# Mutating a minibinder against an SRPBCC domain-containing protein

A loop tryptophan stands out in the binding site of this target, an SRPBCC domain-containing protein from *Flavobacterium*. The tail of a 79-residue, three-helix minibinder lies against it.

Target: MNHLPIKIDKDYTNRQISIISEFNAPKDKIWNAFTNPEITDKWWAPKPYQAITKKANFKDGGQWLYYMLSPEGEKHWCFAEFKNIRPMESYEASDAFCDENGKVNTDFPRMNWTNSFHEENGITKVTNEIIFSQEEDMKQILEMGFEEGYSAGLNQLNDLLNQ

Starting binder: SLDERLIEEAARVLDELAAKVRAYRRNDGDPELEEEVRRLAKELKRRVKRLRRRGLYSRRVRKFAAAAEYSFPMYALAN

Computed backbone of the complex, before any changes:
């Protein structure tokens, strides 16, 4: 059984969710899976959705504009804006729900991610630290099933890597 | 009041939607659960539309709208 270890810690005081996952794959493959939309599109959206990238520019100040496509054809637009990219080590992303032109949907909170990658003995540890401006925003995301959804996505990546 | 009742009815649909999304994730993507999630998301959308036609645009109603659109695909925001 190719189980993916995932540990999720929630710190309401600091408005932070921390996720640690450990992939049996080299760091360059995992980095590419998080930063190259040709690969990210294959795993990022939890089933039954599929991620479809419209624009991607992975550099400081660059954006990833994409949508989640439902089986019925509905599009749910999202973007991420990148900064502080340290190749193969870490990067920050500020995300939002939006319209097809990238206009932020203020009905939903933004999440501020720091993603870090460390390899030892052929195992890549990915740390996702997510910070919210307001505790209520963190609670809303968790109430809507974030832990289950992101865990599903990480398992989809693990399945992709083990083919 | 009617408005308060309509808001609380939408809140119950949201709670049911969230519970069904979690069940879908825990049950290996069961097609019957998937259909129920889609049904609940559409129901919540209809209720939000009704609230908005009555002039209700509070933060709570906006959260219902976000949940209807994003609770099923939601986790996938960052990279």
């Amino acid at each position: 059984m190719n189980h993916l270890p995932i540990k999720i810690d929630k710190d309401y005081t600091n408005r932070q969710i921390s996720i640690i996952s450990e992939f049996n794959a080299p760091k360059d493959k995992i980095w590419n899976a998080f930063t190259n939309p040709e690969i990210t599109d294959k795993w990022w959206a939890p089933k039954p959705y599929q991620a479809i990238t419209k624009k991607a520019n992975f550099k400081d100040g660059g954006q990833w504009l994409y949508y989640m496509l439902s089986p019925e054809g509905e599009k749910h637009w999202c973007f991420a804006e990148f900064k502080n990219i340290r190749p193969m080590e870490s990067y920050e992303a500020s995300d939002a729900f939006c319209d097809e032109n990238g206009k932020v949907n203020t009905d939903f909170p933004r999440m501020n991610w720091t993603n870090s990658f460390h390899e030892e003995n052929g195992i890549t540890k990915v740390t996702n630290e997510i910070i919210f401006s307001q505790e209520e925003d963190m609670k809303q995301i968790l109430e809507m099933g974030f832990e289950e959804g992101y865990s599903a996505g990480l398992n989809q990546l693990n399945d992709l890597l083990n083919q | 009041s009617l408005d308060e009742r309509l808001i609380e009815e939408a809140a119950r649909v949201l709670d049911e939607l969230a519970a069904k999304v979690r069940a879908y994730r825990r049950n290996d993507g069961d097609p019957e659960l998937e259909e129920e999630v889609r049904r609940l998301a559409k129901e919540l959308k209809r209720r939000v539309k009704r609230l908005r036609r009555r002039g209700l645009y509070s933060r709570r109603v906006r959260k219902f709208a976000a949940a209807a659109e994003y609770s099923f695909p939601m986790y996938a925001l960052a990279n």

That tryptophan is the target's Trp44. All structures and binding outcomes here are computational estimates, and none has been measured. Each trial mutates the template, meaning the best binder so far.

## Trial 1: arginine 25 to phenylalanine, glutamate 34 to tyrosine, proline 73 to leucine

In the binder's first helix, Arg25 touches target Pro46 and Glu148 and hydrogen-bonds to the Lys47 backbone. Its second-helix Glu34 meets target Pro48, and its tail Pro73 meets target Tyr49, Met68 and His76.

The variant is predicted to bind far better and becomes the template. Phe25 trades the hydrogen bond for contact with target Gly149, Tyr34 adds target Pro71 and a hydrogen bond to Glu72, and Leu73 adds target Pro46. Fuller coverage of this proline-rich surface probably helps, though no single mutation can take the credit.

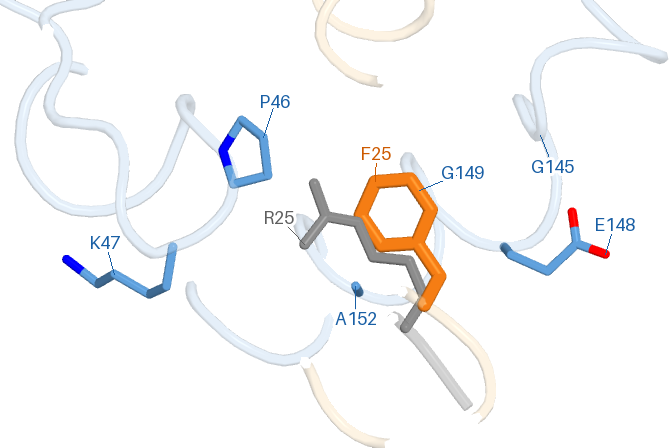
Arginine 25 (gray) to phenylalanine (orange), with target residues including Pro46, Glu148 and Gly149 in blue. Throughout, dashed lines are the polar contacts of just the one model drawn; the discussion ignores those that don't recur across predictions.

## Trial 2: leucine 17 to lysine, arginine 59 to leucine, methionine 74 to isoleucine

The binder's Leu17 rests on target Met144, and its third-helix Arg59 pairs with target Glu136. In the tail, Met74 nestles among target Phe97, Pro109, Gln140, Ile141 and Met144.

Predicted binding is far worse, so the template stays. Lys17 and Leu59 make no steady contact, and Ile74 touches only target Phe108 and Met144. Lost nonpolar packing and the missing salt bridge may both contribute.

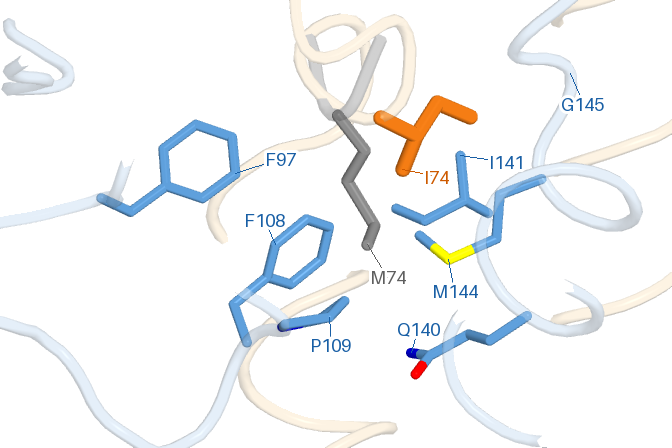
Methionine 74 to isoleucine, with target Phe97, Phe108 and Met144.

## Trial 3: alanine 18 to arginine, tyrosine 75 to glutamine, alanine 76 to asparagine

First-helix Ala18 grazes target Glu143 and Met144. In the tail, Tyr75 hydrogen-bonds to the target's Trp44 backbone amid Pro46, Phe146, Gly149 and Tyr150, while Ala76 touches target Met68 and bonds through its backbone to Tyr66.

This combination is predicted to bind worse and is dropped. Arg18 pairs with target Glu143 and Asn76 bonds to target Trp44, but Gln75 keeps only target Phe146 and Gly149. Losing the aromatic ring plausibly outweighs the polar gains.

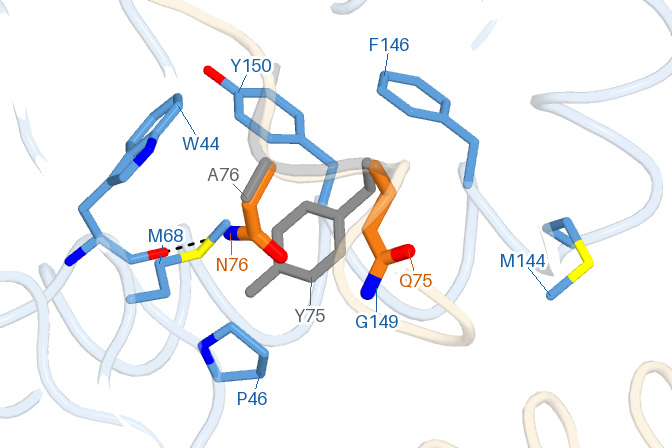
Tyrosine 75 to glutamine and alanine 76 to asparagine, with target Trp44, Pro46 and Phe146.

## Trial 4: leucine 77 to lysine

The tail's Leu77 lies against target Ala96, Phe97, Pro109 and Met111.

Predicted binding is about the same, and leucine stays. Lys77 retains target Phe97 and Met111 and forms a salt bridge with Asp95, which may just repay the cost of partly burying a charge.

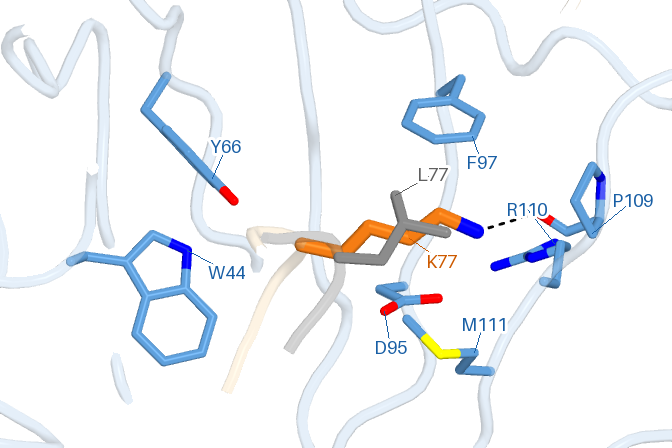
Leucine 77 to lysine, with target Asp95, Phe97 and Met111.

## Trial 5: arginine 22 to glutamate, phenylalanine 25 to asparagine, leucine 73 to valine

First-helix Arg22 bonds to the target's Glu143 backbone and touches Gly145 and Glu148. Binder Phe25 and Leu73 share contact with target Pro46.

The result is predicted to bind far worse and is set aside. Glu22 puts negative charge near target Glu148, Asn25 touches only that glutamate, and Val73 gains target Phe97 but loses Pro46. Repulsion and a less covered proline are both likely costs.

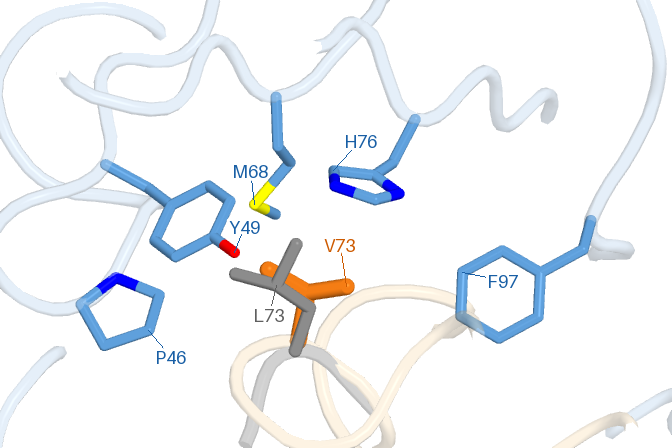
Leucine 73 to valine, with target Pro46, Tyr49, Met68 and His76.

## Trial 6: leucine 77 to glutamine

Binder Leu77 occupies the largely nonpolar patch around target Phe97 and Met111.

The mutation leaves predicted binding essentially unchanged and is not kept. Gln77 still meets both residues, though not target Ala96 or Pro109, suggesting that a side chain's carbon stem supplies enough packing here.

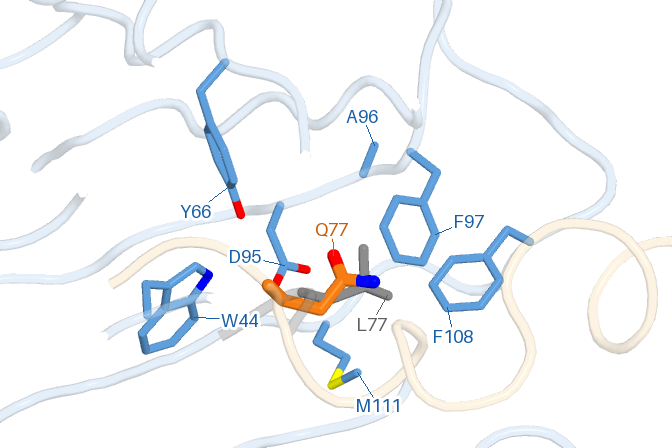
Leucine 77 to glutamine, with target Ala96, Phe97 and Met111.

## Trial 7: arginine 26 to lysine

First-helix Arg26 forms a salt bridge with target Glu148.

The variant is predicted to bind about as well, and the template stands. Lys26 touches that glutamate without the bridge, so this particular pairing probably adds little.

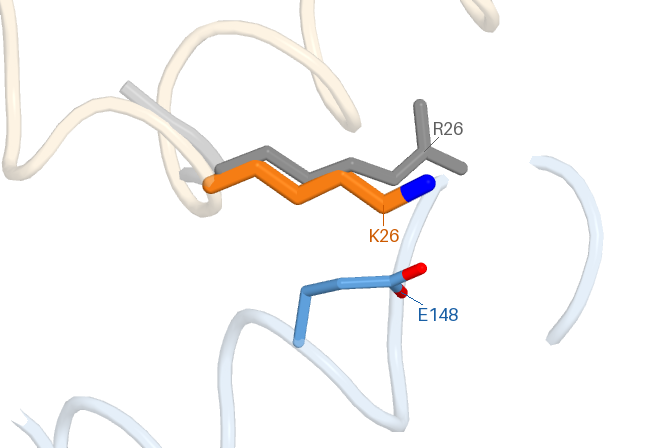
Arginine 26 to lysine, with target Glu148.

## Trial 8: phenylalanine 25 to histidine, tyrosine 34 to methionine, asparagine 79 to arginine

Binder Phe25 covers target Pro46, Glu148 and Gly149, while Tyr34 spans target Pro48, Pro71 and Glu72. The terminal Asn79 touches target Trp44 and bonds through its backbone to Asp95.

Binding is predicted to be far worse, and none of the mutations is kept. His25 has the same neighbors but is more polar, Met34 retains only target Pro48, and Arg79 brings charge among target Thr40, Trp44, Trp64 and Phe82. Any of these could be responsible.

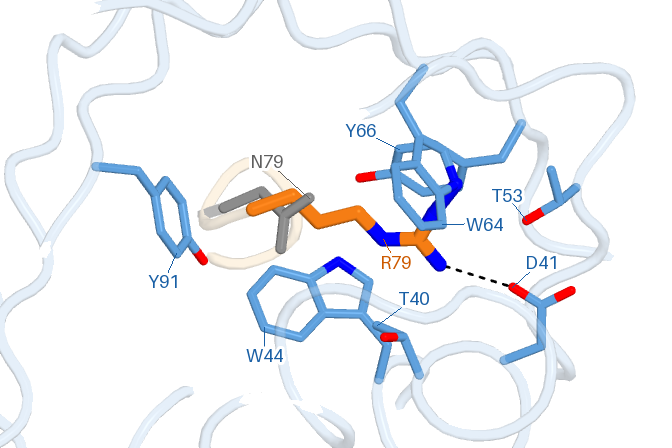
Asparagine 79 to arginine, with target Thr40, Trp44 and Trp64.

## Trial 9: arginine 59 to glutamine, arginine 62 to histidine, tyrosine 75 to glutamate

On the binder's third helix, Arg59 pairs with target Glu136 and Arg62 touches target Asp107. The tail's Tyr75 sits between the target's Trp44 loop and Phe146 helix.

These mutations make predicted binding worse and are discarded. Gln59 loses the salt bridge, His62 hydrogen-bonds to target Asp107, and Glu75 loses target Trp44 and Tyr150. A carboxylate probably suits this mostly nonpolar pocket poorly, although its effect is not isolated.

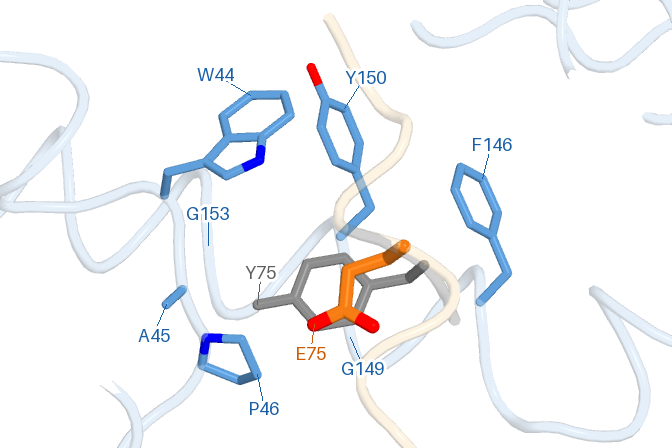
Tyrosine 75 to glutamate, with target Trp44, Phe146 and Tyr150.

## Trial 10: leucine 14 to tyrosine

First-helix Leu14 only brushes target Met144.

With tyrosine, the design is predicted to bind better and becomes the template. Tyr14 lies against target Met144 and hydrogen-bonds to Glu143, so its longer reach seems to supply both packing and a polar partner. Shifts elsewhere may contribute, including a new salt bridge between binder Lys63 and target Glu143.

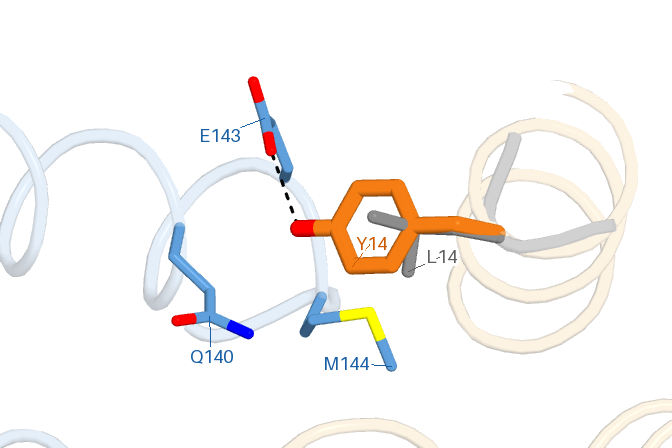
Leucine 14 to tyrosine, with target Gln140, Glu143 and Met144.

## Trial 11: methionine 74 to phenylalanine

Binder Met74 reaches target Phe97, Pro109, Gln140, Ile141 and Met144.

Predicted binding hardly moves, and methionine stays. Phe74 meets the same residues, suggesting that this pocket accepts different nonpolar side chains long enough to span it.

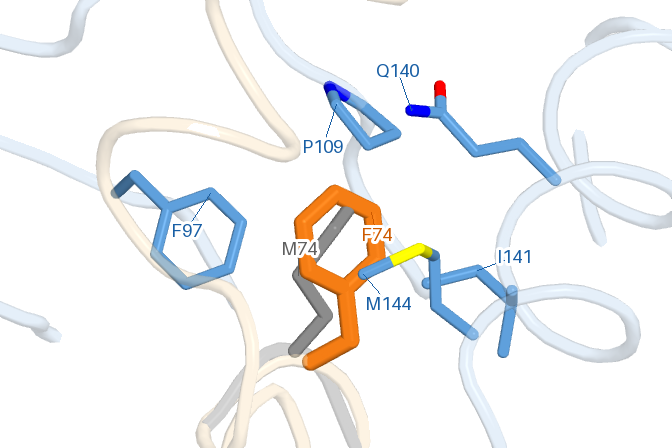
Methionine 74 to phenylalanine, with target Phe97, Ile141 and Met144.

## Trial 12: phenylalanine 25 to lysine

The ring of binder Phe25 rests on target Pro46, Glu148 and Gly149.

The lysine variant is predicted to bind far worse, so phenylalanine remains. Lys25 bonds to the target's Met144 backbone and touches Gly145, Glu148 and Gly149, but leaves Pro46. This lone mutation shows that the position matters, probably because a flexible, charged chain cannot replace a ring stacked on proline.

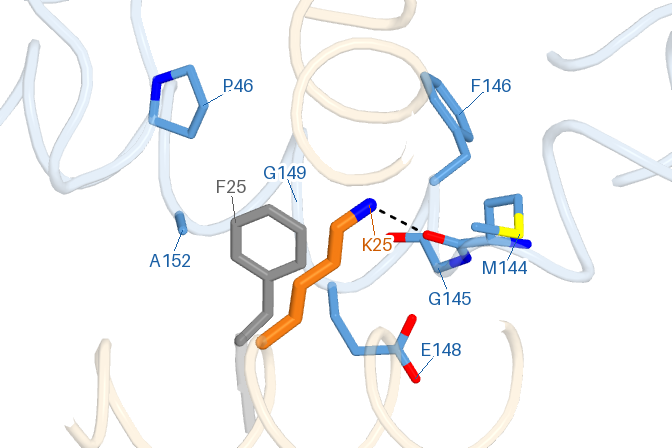
Phenylalanine 25 to lysine, with target Pro46, Met144 and Glu148.

## Trial 13: asparagine 79 to phenylalanine

In the current template, Asn79 touches target Trp44 and Trp64 and hydrogen-bonds to target Tyr91 and the Phe34 backbone.

There is no clear change in predicted binding, and asparagine is retained. Phe79 settles among target Phe34, Trp44, Tyr91 and Trp113, apparently trading hydrogen bonds for aromatic packing of similar value.

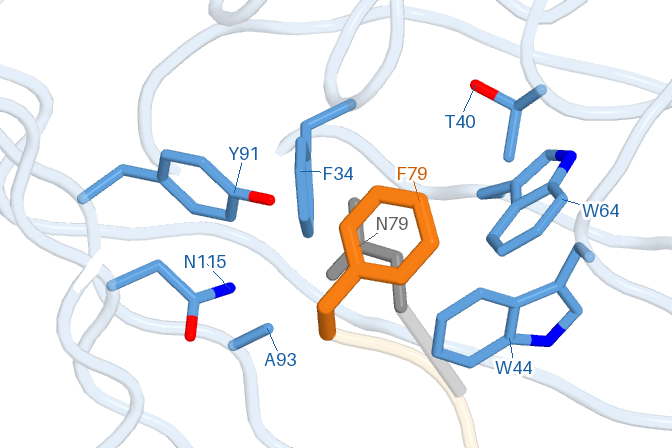
Asparagine 79 to phenylalanine, with target Phe34, Trp44 and Tyr91.

## Trial 14: leucine 17 to glutamate, arginine 22 to threonine, tyrosine 70 to lysine

Binder Leu17 touches target Met144, and Arg22 bonds to the target's Glu143 backbone. Third-helix Tyr70 lies across target His76, Trp77, Phe97 and Phe108, bonding to the Trp77 backbone.

This design is predicted to bind worse, leaving the template in place. Glu17 still meets target Met144, Thr22 keeps only target Glu148, and Lys70 bonds to target His76 but loses Trp77. Charges on nonpolar surfaces and lost backbone bonds are plausible causes.

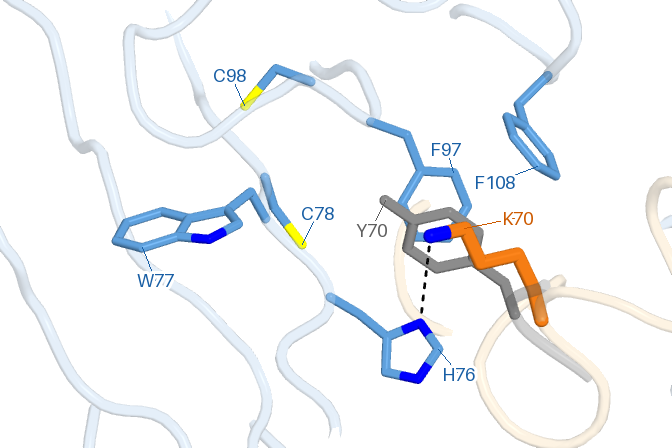
Tyrosine 70 to lysine, with target His76, Trp77, Phe97 and Phe108.

## Trial 15: asparagine 79 to methionine

Binder Asn79 makes its hydrogen bonds beside target Trp44 and Trp64.

Methionine gives similar predicted binding and is not adopted. Met79 contacts target Trp44 and Trp113, again suggesting that packing can substitute for those bonds.

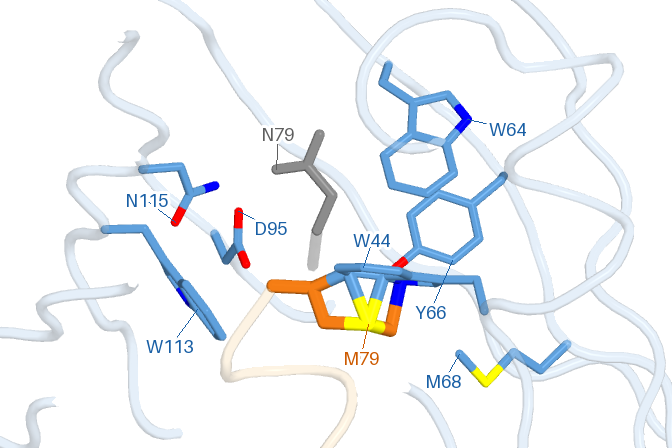
Asparagine 79 to methionine, with target Trp44, Trp64 and Trp113.

## Trial 16: arginine 59 to alanine

In this template, Arg59 merely skims target Gln134.

Predicted binding stays level, and the template is unchanged. Ala59 has no lasting contact, consistent with a peripheral position that contributes little.

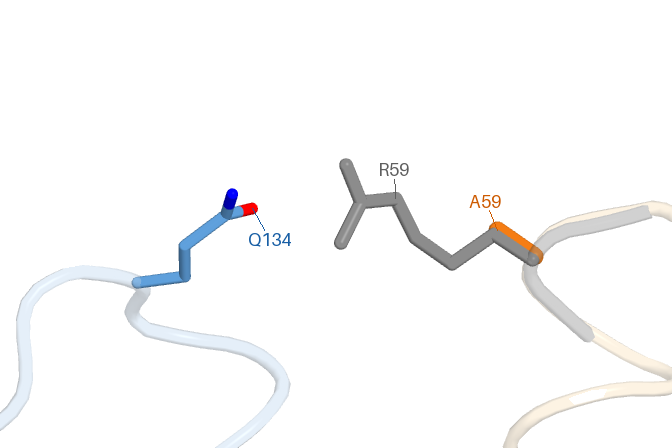
Arginine 59 to alanine, with target Gln134.

## What the target wants

The best design comes from trial 10 and carries Tyr14, Phe25, Tyr34 and Leu73. Its interface is modelled with confidence, and it is predicted to bind far better than the starting binder.

Final binder: SLDERLIEEAARVYDELAAKVRAYFRNDGDPELYEEVRRLAKELKRRVKRLRRRGLYSRRVRKFAAAAEYSFLMYALAN

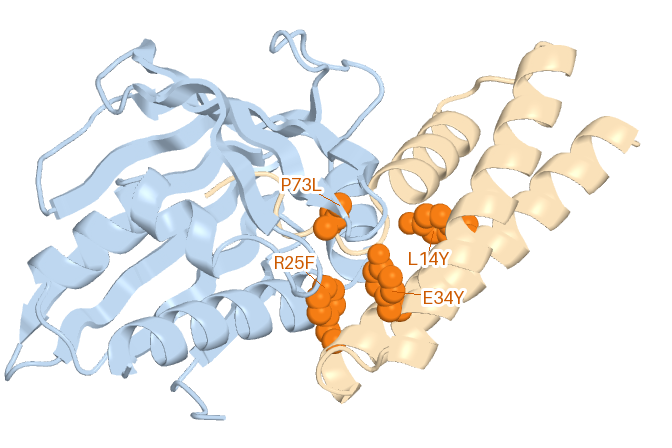
The final complex, with the target pale blue, the binder pale orange and side chains that differ from the start as orange spheres.

The predictions most directly favor two binder rings: Phe25 over target Pro46, and Tyr14 beside target Glu143 and Met144. Evidence from combined mutations also supports tyrosines at binder positions 34, 70 and 75, which both pack and hydrogen-bond, along with leucines at 17 and 73 and arginine at 22. Position 74 appears to need a long nonpolar side chain, with methionine and phenylalanine comparable. Binder positions 26, 59, 77 and 79 tolerate the single mutations tried.

The predictions argue against lysine at binder position 25 and, less certainly, against other polar residues there, charge at 17, an acid facing target Glu148, and flexible polar chains in place of the rings at binder positions 70 and 75.